# Designing a minibinder against 2-oxo-4-hydroxy-4-carboxy-5-ureidoimidazoline decarboxylase

The target is 2-oxo-4-hydroxy-4-carboxy-5-ureidoimidazoline decarboxylase from Gammaproteobacteria.

Target sequence: MTLNELNALTPSQAYQYFEQACAAKNWVSQMVEARPYYSLARIETQAKLAWKACNNDDILEAFTAHPMIGDVDSLRAKFANTKAIASGEQSGTAQASEETLLALKKANEDYLKKHGFIFIICATGLSADTMLNALLARLPNSTDEEITIAAGEQLKITLLRLNKALTEEEKSE

Starting binder sequence: GNYAENRYRAIEAYIIGQQLYGFMVPPSDEFDLFMLERLFRALEENPDLSHEELQDLYEKFIREYQEYKRNQ

Co-folded model of the target and the binder:
């Protein structure tokens, strides 16, 4: 989407556009109200300002839009049933290679049970091992500390999503 | 590599990609299969793909899925 297209959206359409980057209604409303935007840098500045204005309820609302990490058993079942992938393959034990993914699922379940929201990390360029280690390192933290850390990770994800939603020409301005 | 390694890496890349780009498409069995098949085939063609390259492919494939759905 170009900046001109974004600025020309109806308020309802702009709401849907920004909601895809962050689900917190207060944040989304602030982004819509701050139109027009004339650069990616202005969008990023406003995204940071709007996020700083969010309270803990807004932050927790943003976390609800993220998929739960580590539903490995469902993905493995879907993978095994794909004709293009399953043809000619024995059900080999990949347990050593999949041990990290299973541990990640369990650690995500433990994190959710402890804190009441899913584990949030900006996973750019990460492996499952790195993500698991980060989760296990954060799991002992207090819930208040985790809200603060996860809010920082959510902002990174929000900025990444906003950047990806614009054309390359808009990013050079 | 082999089937088991490519399966692991395709699932890993899916999980990572969903963290970054999952907002672009509502979850569904059709979407999951579309992405897993393409990630697995990419790894069969080039087993040396990096985590960053798989992340870029994930974004490409999710945009291809969106176009596929628009043409239905």
């Amino acid at each position: 989407m170009t900046l001109n297209e974004l600025n020309a959206l109806t308020p309802s359409q702009a709401y849907q556009y920004f909601e895809q980057a962050c689900a917190a209604k207060n944040w989304v409303s602030q982004m819509v109200e701050a139109r027009p935007y004339y650069s990616l840098a202005r969008i990023e500045t406003q995204a940071k300002l709007a996020w700083k204005a969010c309270n803990n309820d807004d932050i927790l609302e943003a976390f609800t839009a993220h998929p739960m990490i580590g539903d490995v058993d469902s993905l493995r079942a879907k993978f095994a049933n794909t004709k293009a992938i399953a043809s000619g393959e024995q059900s080999g034990t990949a347990q050593a290679s999949e041990e990290t993914l299973l541990a990640l699922k369990k650690a995500n379940e433990d994190y959710l049970k402890k804190h009441g929201f899913i584990f949030i990390i900006c996973a750019t360029g990460l492996s499952a091992d790195t993500m698991l280690n980060a989760l296990l390192a954060r799991l002992p933290n207090s819930t208040d500390e985790e809200i603060t850390i996860a809010a920082g990770e959510q902002l990174k994800i929000t900025l990444l999503r906003l950047n990806k939603a614009l054309t390359e020409e808009e990013k050079s301005e | 590599g082999n089937y088991a390694e490519n399966r692991y890496r395709a699932i890993e890349a899916y999980i990572i990609g969903q963290q970054l780009y999952g907002f672009m498409v509502p979850p569904s069995d059709e979407f999951d299969l579309f992405m897993l098949e393409r990630l697995f085939r990419a790894l069969e063609e080039n087993p040396d793909l990096s985590h960053e390259e798989l992340q870029d492919l994930y974004e490409k494939f999710i945009r291809e899925y969106q176009e596929y759905k628009r043409n239905q």

All structures here are computed, and every effect on binding is a prediction drawn from them rather than a measurement.

## The first helix, its loop and their neighbors

Q: How would binding shift if the starting binder took on L20M/Q55H?

A: It is predicted to strengthen greatly, and this variant becomes the incumbent, the best design so far and the base for further changes. In the binder's first helix, Met20 trades leucine's contact with target Leu160 for target Cys122, Ala123 and Ile157, and its backbone hydrogen-bonds to target Arg161. In the third helix, His55 keeps glutamine's contact with target Thr124 and its hydrogen bond to the target Gly125 backbone, and now also lies against that glycine. Closer packing at either site could explain the gain.

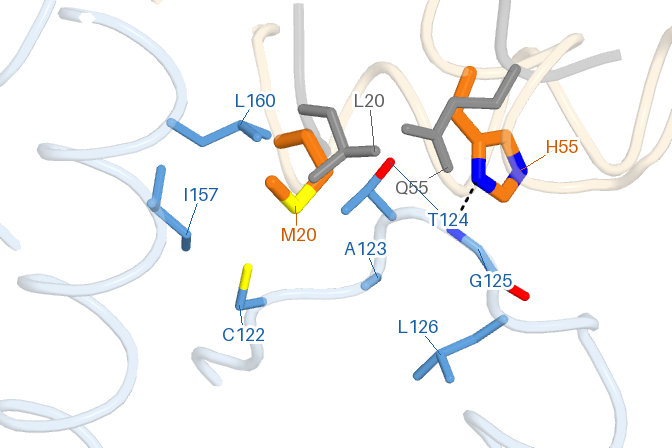
L20M/Q55H is shown with old side chains in gray, new ones in orange, and target residues, including Cys122, Gly125 and Ile157, in blue. Dashes in these pictures mark polar contacts in a single prediction; the discussion ignores those that don't recur across predictions.

Q: Which binds more tightly, the I16L/F23Y variant or the incumbent?

A: The incumbent does, by prediction. Phe23 in the binder's loop touches target Gln20, Ala21, Ala65, His66 and Arg161, whereas tyrosine keeps only Ala65. In the first helix, Leu16 leaves target Ala123 for Ser127 and Ala128, and elsewhere binder His55 loses its hydrogen bond. Either the added hydroxyl or leucine's different branching may disturb the fit.

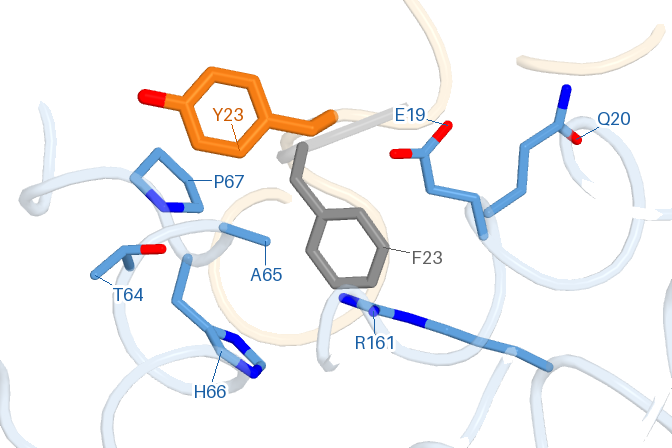
F23Y is shown with target Gln20, Ala65, His66 and Arg161.

Q: Where does R7L/F23G stand relative to the incumbent?

A: Ahead in predicted binding, and both changes carry forward. Leu7, in the binder's first helix, keeps the contact with target Phe79 and adds target Arg76, whose positive charge may have repelled the old arginine. Binder Gly23 gives up nearly all the ring's contacts, but the backbone of neighboring Gly22 gains a hydrogen bond to target Arg161. Charge relief, a more flexible loop or both could be responsible.

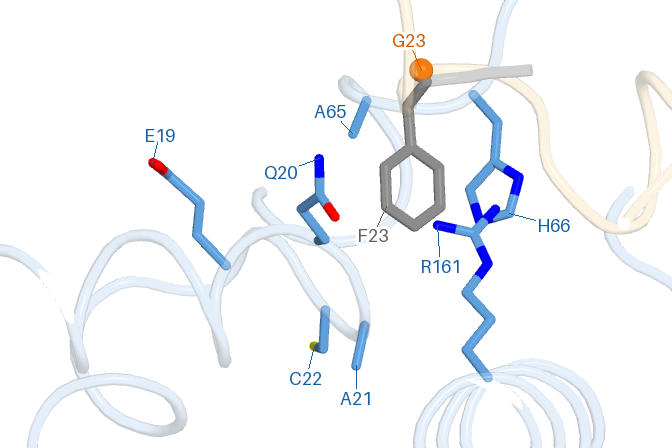
F23G is shown with target Gln20, Ala21, Ala65 and Arg161.

Q: Would Q19Y/G23L compromise the binder's hold?

A: Yes, the hold is expected to loosen. Near the end of the first helix, binder Tyr19 retains glutamine's hydrogen bond to the target Phe119 backbone and reaches target Ile69, but leaves Ala123. Binder Leu23 settles against target Gln20, Ala65 and Arg161, among others, while the bond from binder Gly22 to Arg161 disappears. The added bulk may cost more in backbone fit than it returns in packing.

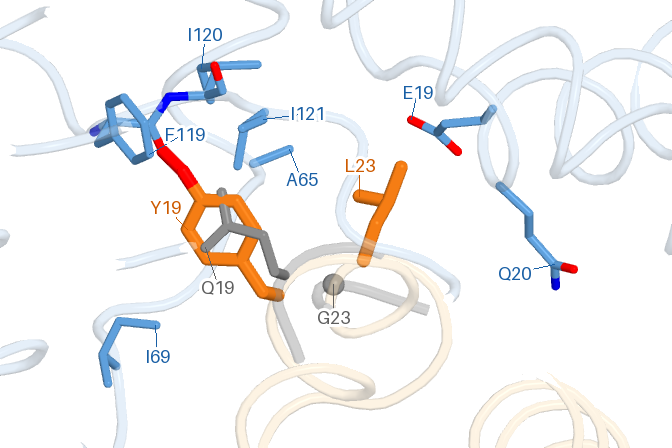
Q19Y/G23L is shown with target Gln20, Ala65, Ile69 and Phe119.

Q: Does M20Q/G23P raise binding?

A: No, it lowers predicted binding sharply. Binder Gln20 hydrogen-bonds to the backbone of target Ile121 and Ala123 but loses methionine's contacts with target Thr124 and Ile157. Binder Pro23 touches target Ala65. The new bonds may not repay the cost of taking a polar amide out of water, and proline may constrain the loop.

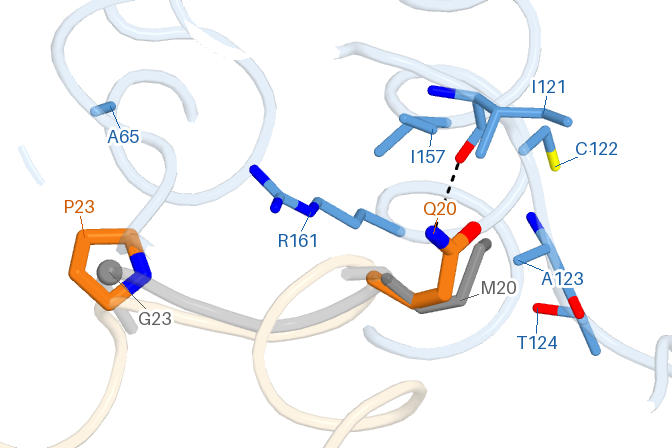
M20Q/G23P is shown with target Ala65, Ile121, Ala123 and Ile157.

## The helical faces toward target Phe79 and Met131

Q: How would binding shift with L36Y?

A: It is predicted to stay about the same, so the incumbent remains. Leu36, in the binder's second helix, touches target Leu75 and Phe79, while tyrosine keeps only Phe79. Binder Ile11 picks up Leu75, and binder Asp32 replaces Phe40 against Phe79, so the contacts seem redistributed with no net benefit.

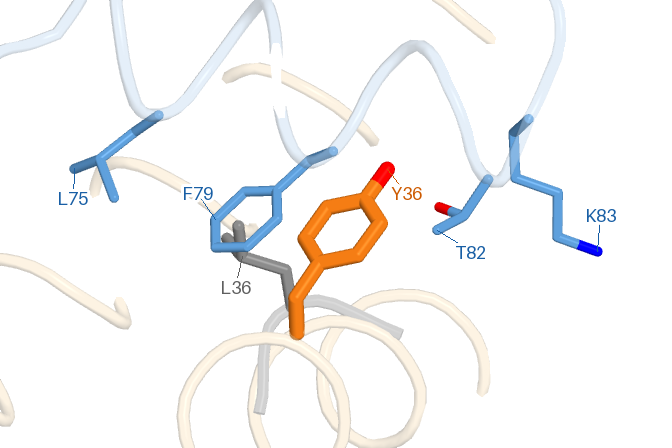
L36Y is shown with target Leu75, Phe79, Thr82 and Lys83.

Q: Compare I16E/Y21E with the incumbent: which binds more tightly?

A: The incumbent, by a wide predicted margin. Its Ile16 rests on target Ala123 and Met131, and its Tyr21 lies along target Arg161. The variant cannot be placed reliably on the target, so its contacts are unknown. Burying a charge at position 16 is a plausible cause, though losing the ring at 21 may also matter.

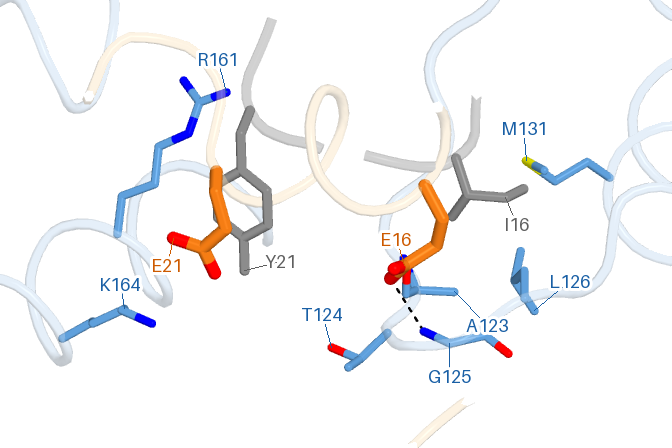
I16E/Y21E is shown with target Ala123, Met131, Arg161 and Lys164.

Q: Where does the Y3L variant stand against the incumbent?

A: Level with it in modelled binding, and the change is not kept. Tyr3, at the start of the binder's first helix, touches target Ile85, whereas leucine finds no lasting partner. That suggests this aromatic contact contributes little.

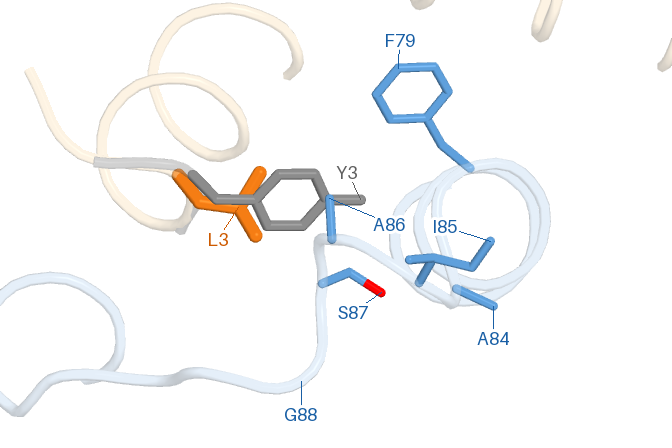
Y3L is shown with target Phe79, Ala84 and Ile85.

Q: Would I15M compromise the hold on the target?

A: Unlikely; the predicted hold is about the same, and Ile15 stays in the binder's first helix. Both side chains touch target Ile69, and the longer methionine also reaches target Val72, Leu101 and Leu104. The extra contacts bring no evident gain, perhaps because fixing a flexible side chain in place has its own cost.

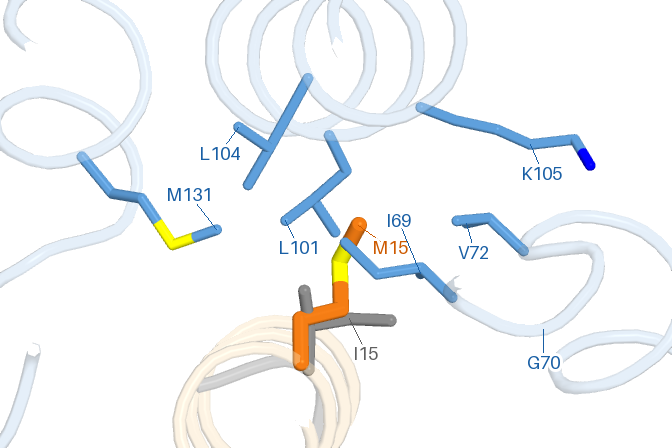
I15M is shown with target Ile69, Val72, Leu101 and Leu104.

## The flanks of the interface

Q: Does L33A/E59V raise binding?

A: No, computed binding falls. In the binder's second helix, Ala33 only grazes target Lys78, which leucine rests against. In the third, Val59 still touches target Lys164 but removes a negative charge beside it. The hydrogen bond from binder Gly22 to target Arg161 also goes. Lost packing or poorer charge pairing could contribute, and this variant cannot separate them.

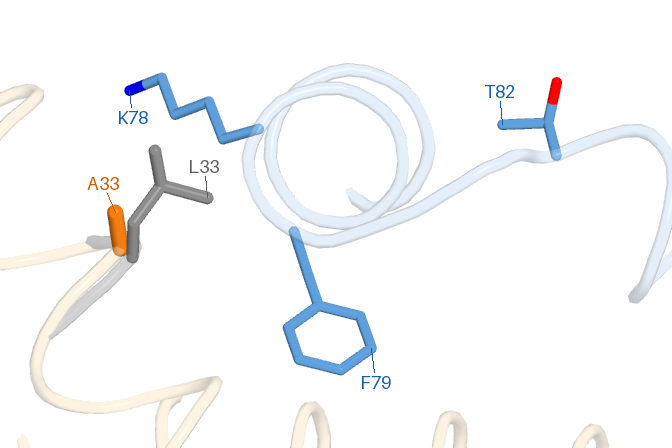
L33A is shown with target Lys78, Phe79 and Thr82.

Q: How would binding respond if the binder took on Y8V?

A: No real shift is predicted, so Tyr8 stays in the binder's first helix. The tyrosine touches target Ser97, and valine adds target Ala94 and Glu98. Binder Glu5 gains a hydrogen bond to target Ser91, while binder Ile11 trades target Leu101 for Leu75. This site apparently does not need a ring.

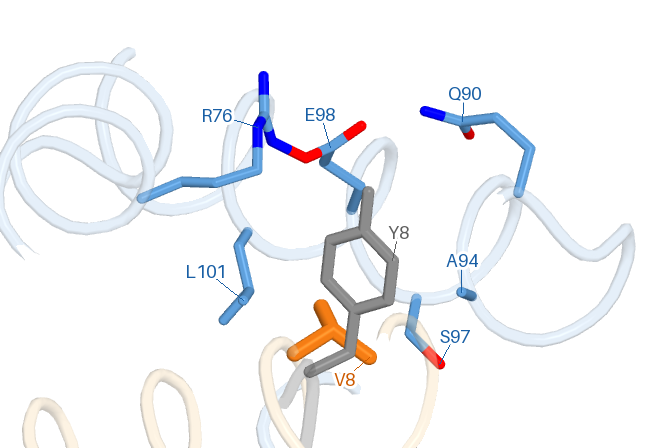
Y8V is shown with target Ala94, Ser97, Glu98 and Leu101.

## The loop and the helices around it

Q: Which holds the target more tightly, G23W/D29E or the incumbent?

A: The incumbent is predicted to, by far. Binder Trp23 covers the patch Phe23 once occupied and hydrogen-bonds to the target Gln20 backbone, yet binder Gly22 loses its bond to target Arg161. In the second helix, Glu29 keeps aspartate's salt bridge to target Lys78, though not its packing. The resemblance to the Leu23 variant points toward bulk in the loop, but neither change is tested alone.

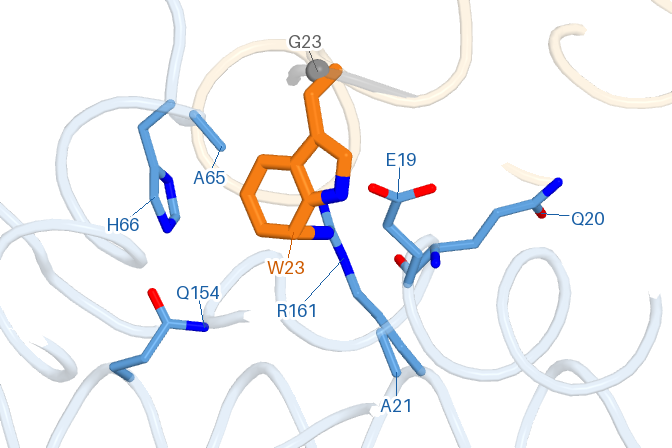
G23W is shown with target Gln20, Ala65, His66 and Arg161.

Q: Where does I15Y/I16P stand relative to the incumbent?

A: Far behind in predicted binding. The binder's Ile15 meets target Ile69 and its Ile16 meets target Ala123 and Met131, but the variant yields no dependable bound arrangement to compare. Proline lacks the backbone hydrogen a helix relies on and probably distorts this one. Tyrosine may also crowd its site.

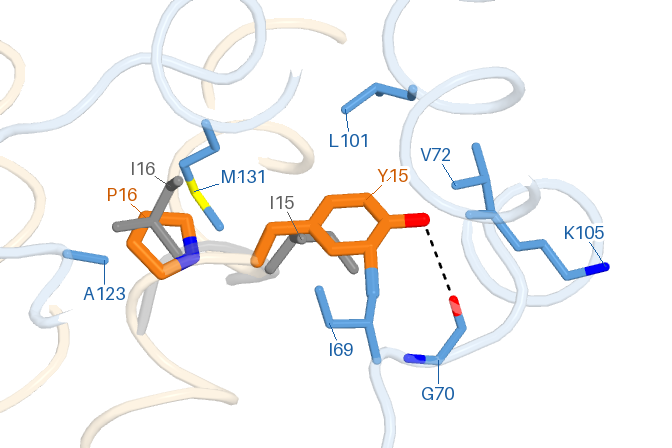
I15Y/I16P is shown with target Ile69, Val72, Ala123 and Met131.

Q: Would E52D compromise the binder's grip?

A: Probably not; the modelled grip is about the same, and Glu52 is retained in the binder's third helix. Glutamate only brushes target Gly125, and aspartate brushes target Thr124 and Gly125. Keeping the same charge at so marginal a contact seems to matter little.

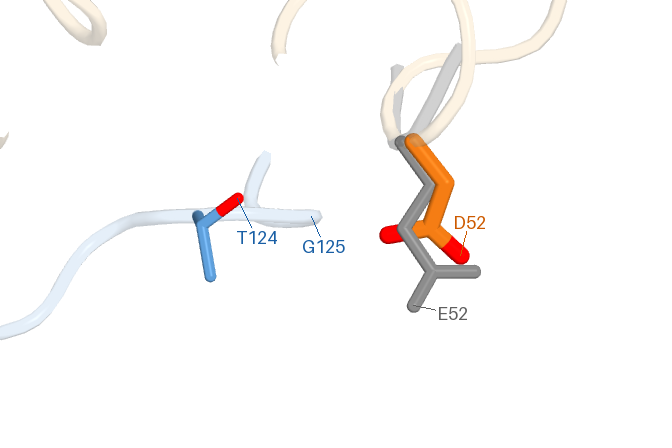
E52D is shown with target Thr124 and Gly125.

Q: Does L33N raise binding?

A: No, predicted binding is flat, and the incumbent stays. Like alanine, asparagine at binder position 33 gives up most of leucine's contact with target Lys78. That contact therefore looks dispensable, which casts suspicion on E59V in the earlier pair without proving it responsible.

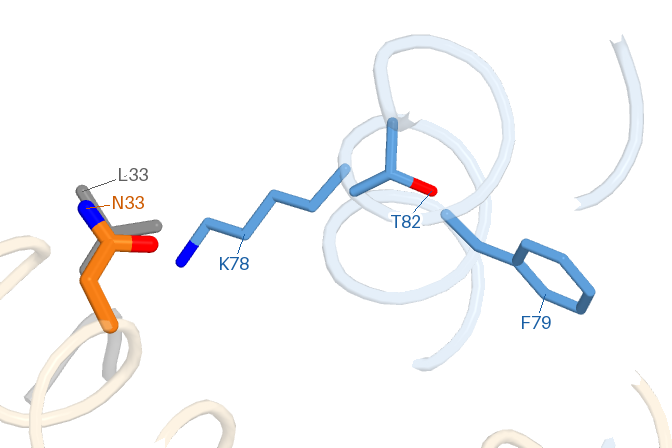
L33N is shown with target Lys78, Phe79 and Thr82.

Q: How would binding shift if the binder took on M20L?

A: It is predicted to strengthen, and the change is kept. The restored binder Leu20 holds on to target Cys122, Ala123 and Thr124 and the backbone bond to target Arg161, while exchanging target Ile157 for Leu160. Binder Tyr21 also meets Leu160, and binder Gln19 gains a hydrogen bond to the target Ile121 backbone. Leucine's compact shape may seat this end of the helix better. The result suggests that Q55H drove the gain of L20M/Q55H, although the binder has since changed elsewhere.

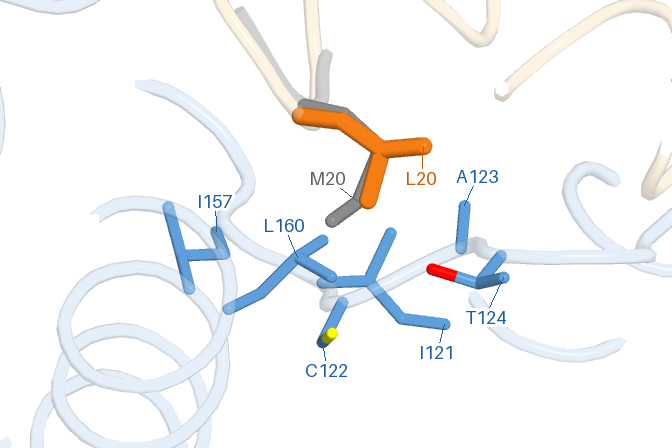
M20L is shown with target Cys122, Ala123, Ile157 and Leu160.

## The whole interface

The M20L variant is the best design overall. It differs from the start by R7L/F23G/Q55H and is predicted to bind far better, with a confidently modelled interface.

Final binder sequence: GNYAENLYRAIEAYIIGQQLYGGMVPPSDEFDLFMLERLFRALEENPDLSHEELHDLYEKFIREYQEYKRNQ

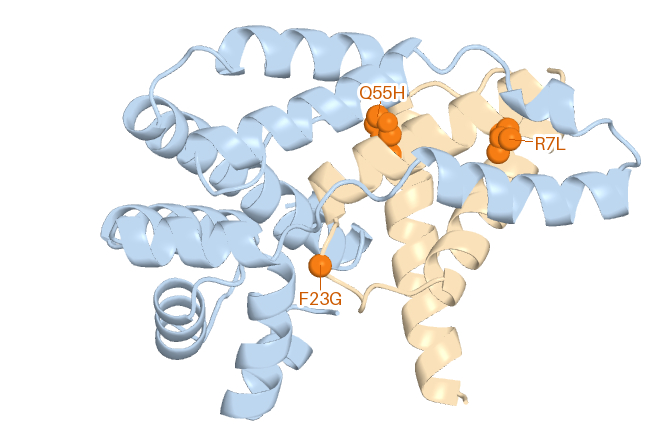
The final complex is shown with the target in pale blue, the binder in pale orange and the R7L/F23G/Q55H changes as orange spheres.

The predictions favor a first helix with a largely nonpolar face: binder Leu7 and Ile11 toward target Arg76, Phe79 and Leu101, Ile15 on target Ile69, Ile16 on target Ala123 and Met131, and Leu20 and Tyr21 by target Leu160. Leucine over methionine at position 20 is the only gain traced to a single change. Binder Gln19 and His55 add hydrogen bonds to the target backbone, and glycine appears to suit loop position 23, perhaps by helping binder Gly22 reach target Arg161.

Around this core, the favored design sets its Leu36 and Phe40 against target Phe79, its Asp29 and Asp32 against target Lys78, and its Asp56 and Glu59 beside target Lys164. Binder positions 3, 8, 15, 33, 36 and 52 each tolerate the single change tried. The predictions argue against charge or proline at 16, a polar side chain at 20, bulk or rigidity at 23, and possibly removing the acid at 59, with the caution that each of these warnings comes from paired changes.